A minibinder against an actinomycete ankyrin repeat protein

The binder covered a surface of helices and loops on an ankyrin repeat domain-containing protein from Actinomycetes. This surface ran from a tryptophan near the amino terminus, across methionines, histidines and several acidic side chains, to a patch of leucine, serine and tyrosine.

Target sequence: MENTWTPAHQAVEDEDAKTLARLLANGVDPDEVCHNMTLLTHAIDMEGDGALQSGSPLSVHTTAVLLAFGADPQLADPGGHTPLDLALSYGHNLATRLLQQHINAEDAPTQARG

Starting binder, 63 residues: SRANVAIRIDALLNRIEAYPEGRDLRRRLVERLDRADELSDRELAALAEETEAAYEELRRRNQ

Co-folded model of the target and the binder:
Amino acid sequence: MENTWTPAHQAVEDEDAKTLARLLANGVDPDEVCHNMTLLTHAIDMEGDGALQSGSPLSVHTTAVLLAFGADPQLADPGGHTPLDLALSYGHNLATRLLQQHINAEDAPTQARG
Amino acid sequence: SRANVAIRIDALLNRIEAYPEGRDLRRRLVERLDRADELSDRELAALAEETEAAYEELRRRNQ
Repeated sequence: MENTWTPAHQAVEDEDAKTLARLLANGVDPDEVCHNMTLLTHAIDMEGDGALQSGSPLSVHTTAVLLAFGADPQLADPGGHTPLDLALSYGHNLATRLLQQHINAEDAPTQARG
Repeated sequence: SRANVAIRIDALLNRIEAYPEGRDLRRRLVERLDRADELSDRELAALAEETEAAYEELRRRNQ
């Protein structure tokens, strides 16, 4: 029997940023929800959990791809956890900084005065 | 912190549900998580490790 991940969520589960980018470029919604996770919360969870389990340096690859394609950095999953909640729970400092940068850009000032 | 561990268990349970055997497993683990306030910090950490091991076994079986 096969799992029930969508193709984009499967790419996140596999930590396959290349496949994820191709799917997003072909029109997949960067905020797609599967099993109560957005792509972004799924990505941060995989990156944080993977680092904890392996002792390896934290990766930001799938998170960065999602943000580049317009994933909402503040969109909570259906369980009410935001991407920032998850990043902080893992001490995922790279994701925290990247999320904050994109959040600040969404609050872009009306001042384009340079 | 206990809140951080609970967030991680919730995330693991979402991933578990994607796999064929995962719905029943998620249901049983959620019953224990609903009583998490009754668990010591050590017991909550053990639940997290059990949930992680269950997830990895399901993922391995369904590769």

All structures and binding effects were computed rather than measured. The binder's first helix supplied most contacts, helped by the following loop and the third helix. Each trial mutated the best binder so far, called the parent sequence, and was compared with it.

Trial 1 put asparagine in place of Asp10 and tryptophan in place of Ala18, both in the first helix. Asp10 had hydrogen-bonded to target His81, while Ala18 lay against target Trp5 and His35 and bonded through its backbone to target Thr4. With these mutations, affinity was predicted to fall steeply. The binder could not be placed reliably, perhaps because tryptophan was too bulky for so close an approach.

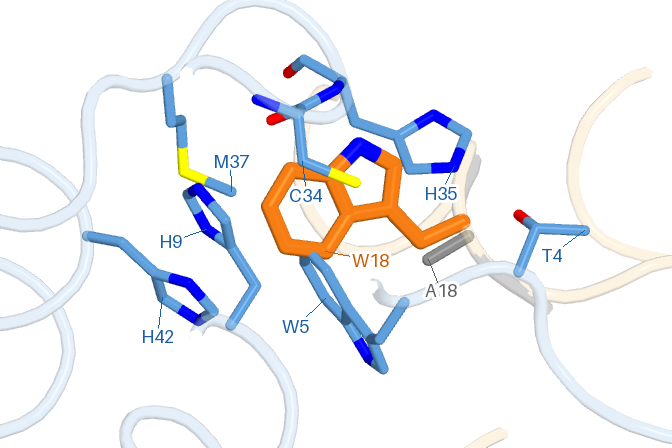
Tryptophan (orange) in place of Ala18 (gray), overlaid on the parent's pose near target Thr4, Trp5 and His35 (blue). Here and below, any dashes link polar atoms that lie close in one sampled model; the text follows the consensus of the predictions, so the two can differ.

Trial 2 put threonine in place of Ile7, which had touched target Leu86 and Ser89, asparagine in place of Asp10 and aspartate in place of Ala18. As far as predicted binding went, the set was highly detrimental. No dependable arrangement emerged to show which mutation mattered.

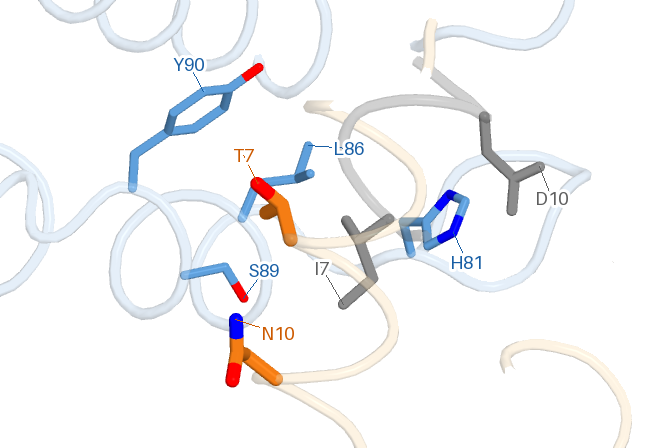
Threonine in place of Ile7 and asparagine in place of Asp10, near target His81, Leu86 and Ser89.

Trial 3 altered the third helix, with phenylalanine in place of Ala48, which had no lasting contact, and lysine in place of Arg59, which had bonded to the backbone of target Glu13. The short version: likely better binding. Phe48 reached target Leu52, and Lys59 kept the hydrogen bond while also resting against target Glu13. Either added contact could have helped, and both mutations entered the parent sequence.

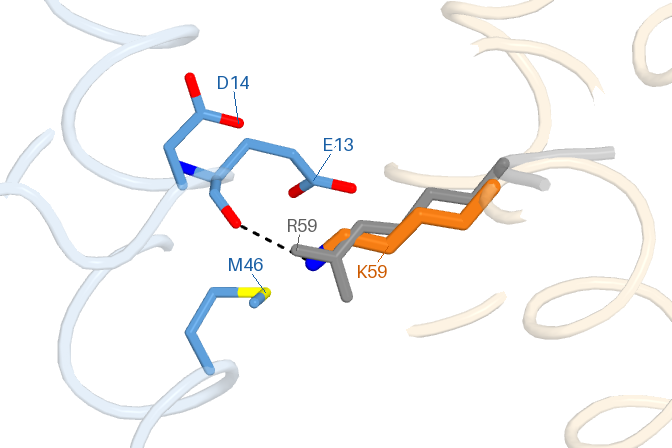
Lysine in place of Arg59, near target Glu13.

Trial 4 put valine in place of Ala11, glycine in place of Glu17 and leucine in place of Gly22. Ala11 had touched target Asp45, Glu17 had touched target His35, and loop residue Gly22 had no steady partner. In this event, affinity was expected to decrease. Val11 additionally reached target Met37, Thr41 and Leu86, while Gly17 made only a backbone bond to target His35. Glycine may have loosened the helix.

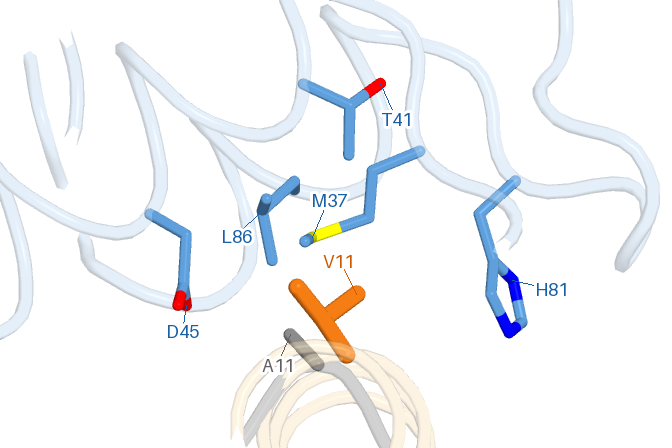
Valine in place of Ala11, near target Met37, Thr41 and Asp45.

Trial 5 put only arginine in place of Ala11, beside target Asp45. For modelled binding, this was beneficial. Arg11 formed salt bridges with target Asp45 and Asp77, hydrogen-bonded to target Thr41 and lay against target Leu86. A long, positive side chain apparently suited this acidic site enough to outweigh lost contacts with target Ser89, and it was carried forward.

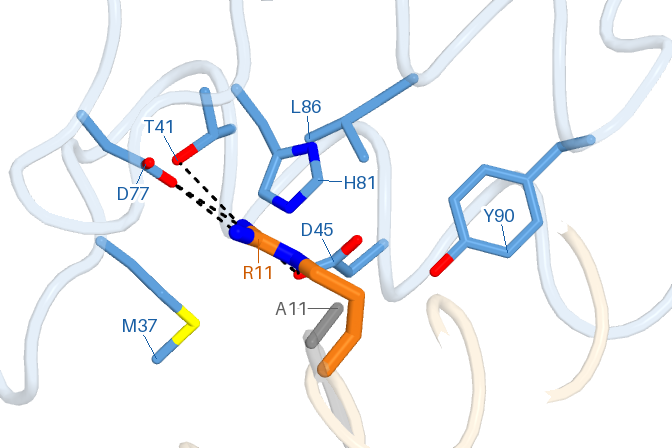
Arginine in place of Ala11, near target Thr41, Asp45 and Asp77.

Trial 6 put valine in place of Arg15 and tyrosine in place of Ala18. Arg15 had stretched across target Trp5, Met37, His42 and Met46 and paired with target Asp49. In short, binding was likely much worse. No reliable complex was obtained. Valine presumably lacked arginine's reach and charge, and tyrosine may have crowded the target.

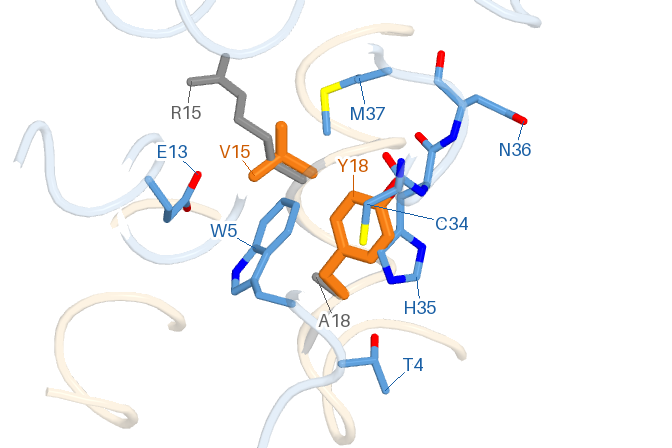
Valine in place of Arg15 and tyrosine in place of Ala18, overlaid on the parent's pose near target Trp5, His35 and Met37.

Trial 7 put arginine in place of both Asn14, which had rested on target Met37, and Ala18. Given this pair, affinity was predicted to drop sharply. The binder's position was uncertain, so contacts offered no explanation.

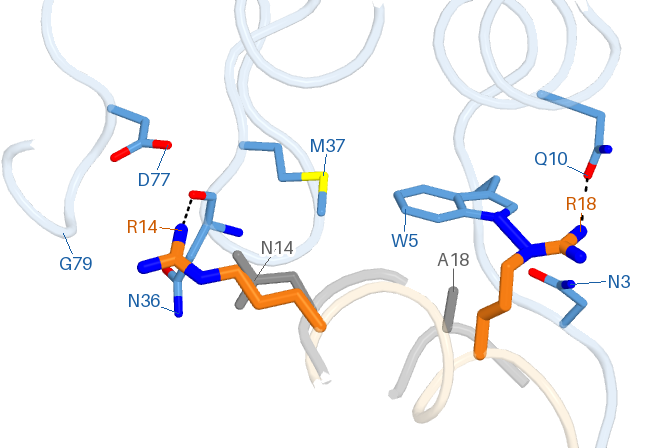
Arginine in place of Asn14 and Ala18, with target Trp5, Asn36 and Met37.

Trial 8 put only histidine in place of Ala18, next to target Thr4, Trp5 and His35. As far as computed binding went, it was severely detrimental. His18 hydrogen-bonded to target Asn3 and Trp5, but the backbone bonds to target Thr4 disappeared, and neighboring binder residues lost contacts. This suggested that alanine's small size let the helix sit close, an advantage new side-chain bonds could not replace.

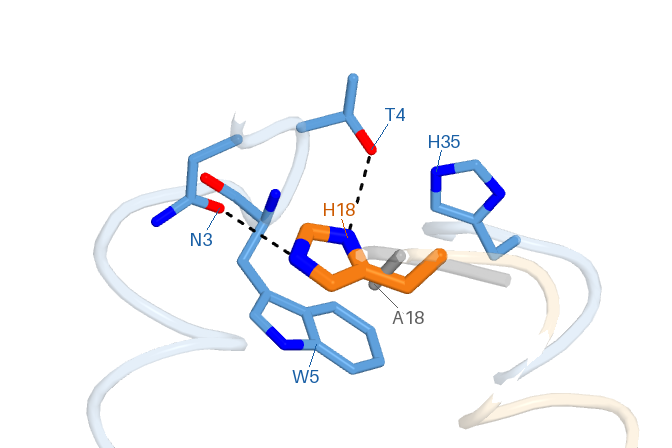
Histidine in place of Ala18, near target Asn3, Thr4 and Trp5.

Trial 9 put alanine in place of Arg11, phenylalanine in place of Leu33 in the second helix, and alanine in place of Phe48. Of these, only Arg11 had steady contacts in the parent sequence, including its salt bridges. The short version: likely far worse binding. Ala11 merely grazed target Met37 and Asp45, making the lost charge pairing a plausible cause.

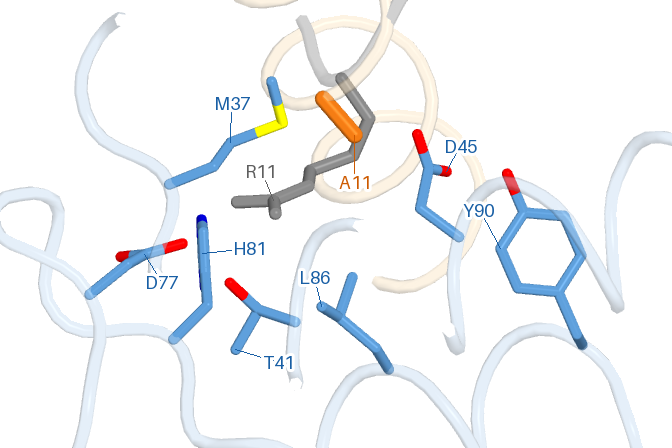
Alanine in place of Arg11, near target Asp45 and Asp77.

Trial 10 put histidine in place of Arg11, leucine in place of Ala18 and asparagine in place of Tyr19. From the binder's loop, Tyr19 had touched target Asn3 and Trp5 and hydrogen-bonded to target Trp5 and Glu13. With all three, affinity was expected to fall greatly. No trustworthy placement remained, possibly because several anchors changed together.

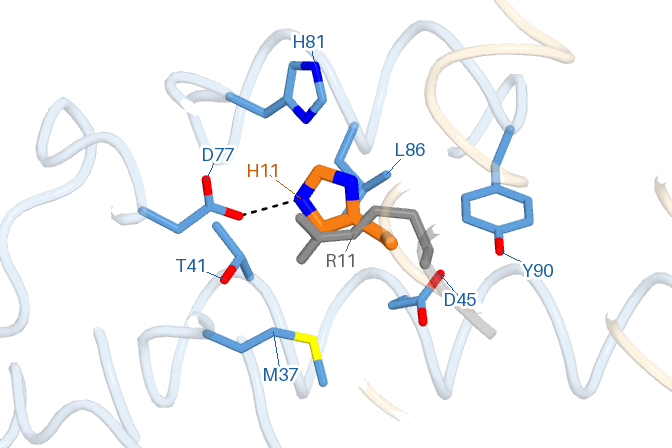
Histidine in place of Arg11, with target Thr41, Asp45 and Asp77.

Trial 11 put phenylalanine in place of the salt-bridging Arg11, glutamine in place of Ala18, and methionine in place of Leu39, a loop residue without steady contacts. For predicted binding, this was strongly detrimental. Phe11 touched target Met37, Thr41, Asp45, His81 and Leu86 but offered no charge. Gln18 kept the backbone bonds to target Thr4, yet binder Arg15 came away from target Trp5, Met37 and His42. Lost salt bridges and disturbed packing may both have counted.

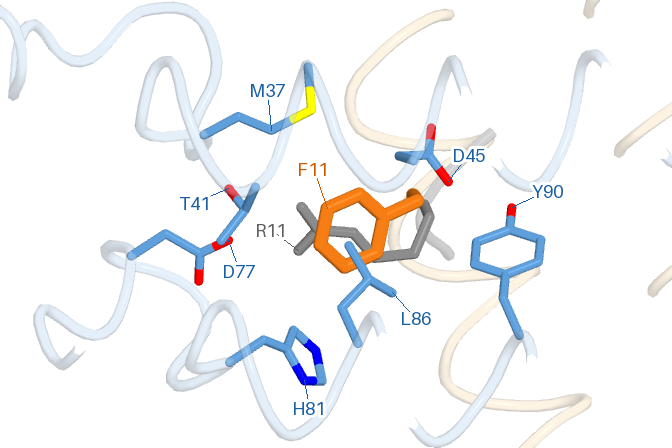
Phenylalanine in place of Arg11, near target Met37, Asp45 and His81.

Trial 12 put methionine in place of Asn14, beside target Met37, and lysine in place of Tyr19, beside target Trp5. In brief, binding was likely much weaker. Met14 touched target Asn36 and Met37. Lys19 formed a salt bridge with target Glu13 but abandoned target Asn3 and Trp5, suggesting that charge was a poor exchange for the aromatic ring.

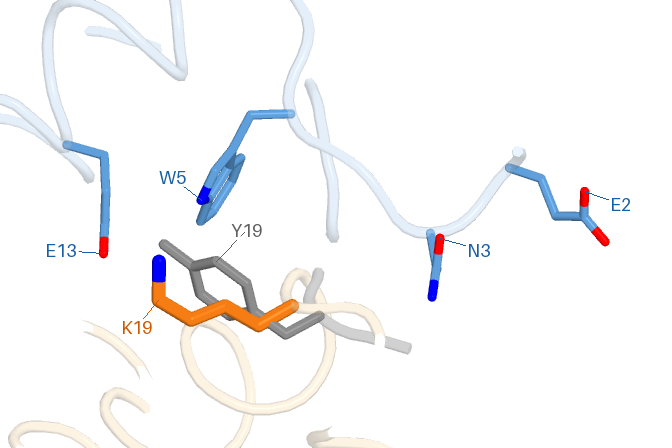
Lysine in place of Tyr19, near target Trp5 and Glu13.

Trial 13 put alanine in place of Arg11, at the acidic site, and serine in place of Asn14, on target Met37. In this event, a large fall in affinity was predicted. Ser14 still touched that methionine, although binder Arg15 no longer did, and Ala11 met only target Asp45. The missing salt bridges probably contributed.

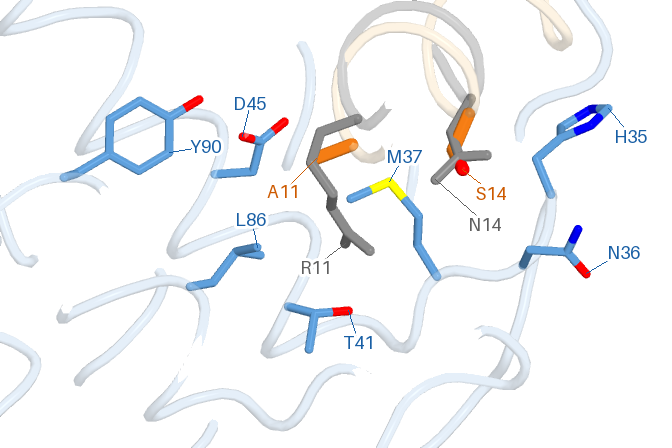
Alanine in place of Arg11 and serine in place of Asn14, near target Met37 and Asp45.

Trial 14 put arginine in place of Leu33 and glutamine in place of both Glu52 and Glu56, the latter two in the third helix. None had steady target contacts in the parent sequence. As far as modelled binding went, the set was beneficial. Gln52 only brushed target Gln53, but binder Lys59 gained a salt bridge with target Glu13, and binder Arg8 regained its bond to the backbone of target Ser89. A more positive binder plausibly suited the acidic surface, though no mutation was isolated. All three joined the parent sequence.

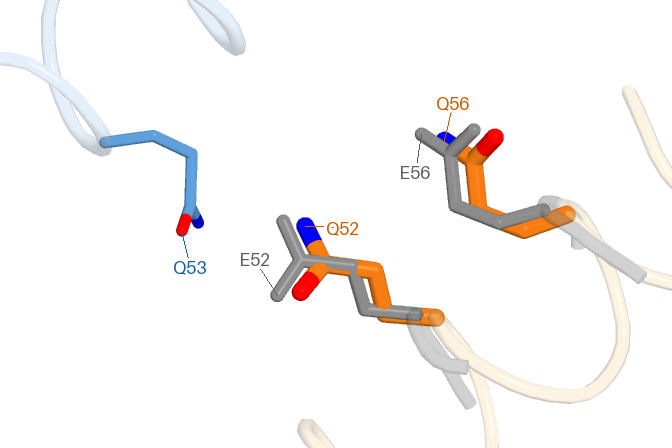
Glutamine in place of Glu52 and Glu56, with target Gln53.

Trial 15 put alanine in place of the salt-bridging Arg11 and serine in place of Glu17, which had leaned on target His35. The short version: likely worse binding. Ser17 added hydrogen bonds to that histidine, but these apparently could not make up for the arginine's interactions.

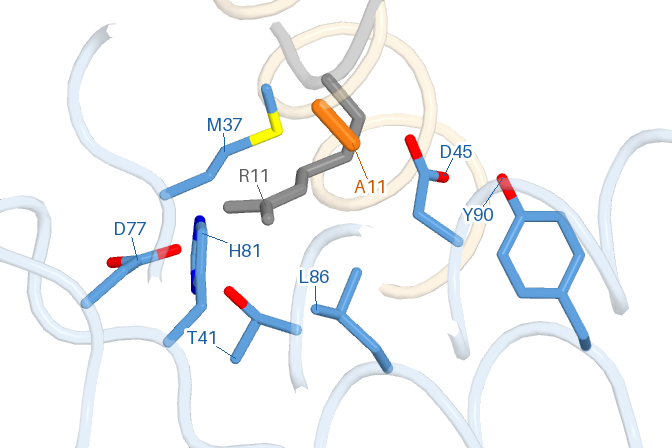
Alanine in place of Arg11, near target Thr41, Asp45 and Asp77.

Trial 16 put tyrosine in place of Phe48, which lacked a steady partner, and glutamine in place of Asn62, which had touched target Met1 and bonded to the backbone of target Glu2. With this pair, affinity was expected to stay about the same. Tyr48 skimmed the target and Gln62 bonded to target Asn3 instead, seemingly an even trade. The parent sequence was retained.

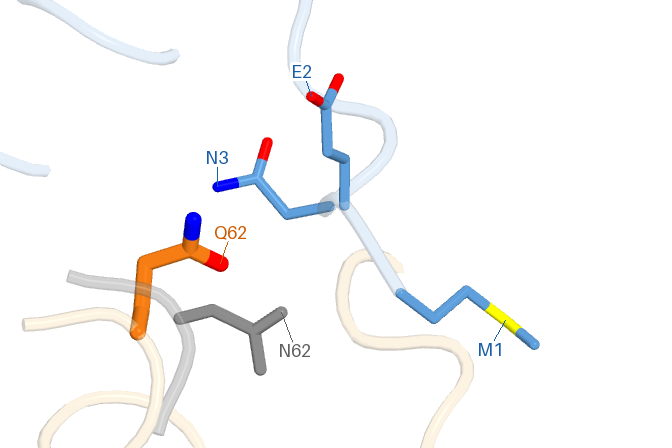
Glutamine in place of Asn62, near target Met1, Glu2 and Asn3.

Trial 17 put isoleucine in place of Arg8, methionine in place of Arg11 and leucine in place of Glu17. Arg8 had touched target Leu52 and bonded to target Ser89. For computed binding, the set was very detrimental. Ile8 met target Tyr90, Leu17 stayed on target His35, and Met11 occupied the acidic site without salt bridges. Nonpolar packing seemed a poor substitute for the arginines' polar bonds.

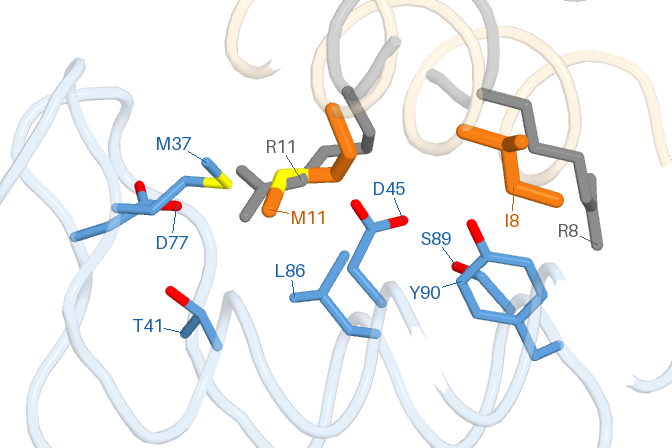
Methionine in place of Arg11 and isoleucine in place of Arg8, near target Asp45, Ser89 and Tyr90.

Trial 18 put aspartate in place of Asn4, isoleucine in place of Arg11 and glutamate in place of Gln52. Asn4 and Gln52 had lightly touched target Ser89 and Gln53, respectively. In short, binding was likely far worse. Asp4 rested on target Ser89, Ile11 made no salt bridges, and Glu52 sat near the like charge of target Asp49. Lost attraction and added repulsion probably combined.

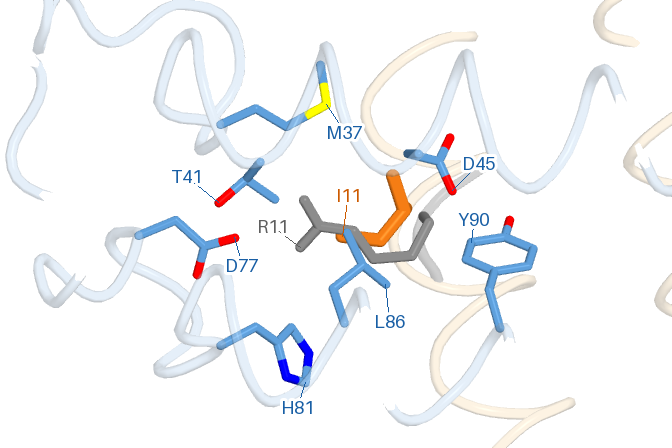
Isoleucine in place of Arg11, near target Asp45 and Leu86.

The best design came from trial 14 and was predicted to bind far better than the start. It carried the new residues Arg11, Arg33, Phe48, Gln52, Gln56 and Lys59.

Final sequence: SRANVAIRIDRLLNRIEAYPEGRDLRRRLVERRDRADELSDRELAALFEETQAAYQELKRRNQ

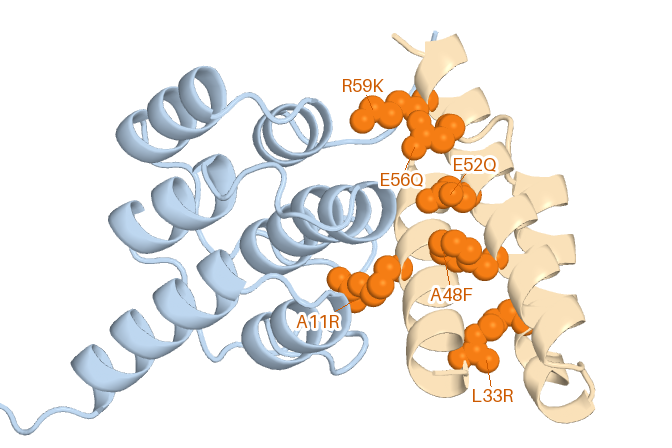
The final complex, with the target pale blue, the binder pale orange and side chains that differ from the start as orange spheres.

The predictions favored a first helix with arginine at binder position 11, paired with target Asp45 and Asp77, and a small alanine at position 18, close to target Thr4 and Trp5. Single mutations supported both choices. Combined mutations suggested, less firmly, keeping the long, positive Arg15 across target Trp5, Met37 and Asp49, and the aromatic Tyr19 against target Trp5. On the binder's third helix, the favored design set Tyr55 and Lys59 against target Glu13, carried neutral glutamines at positions 52 and 56, and tolerated either phenylalanine or tyrosine at 48. The predictions argued against enlarging position 18, trading the arginine at 11 for nonpolar packing, and adding negative charge opposite this acidic surface.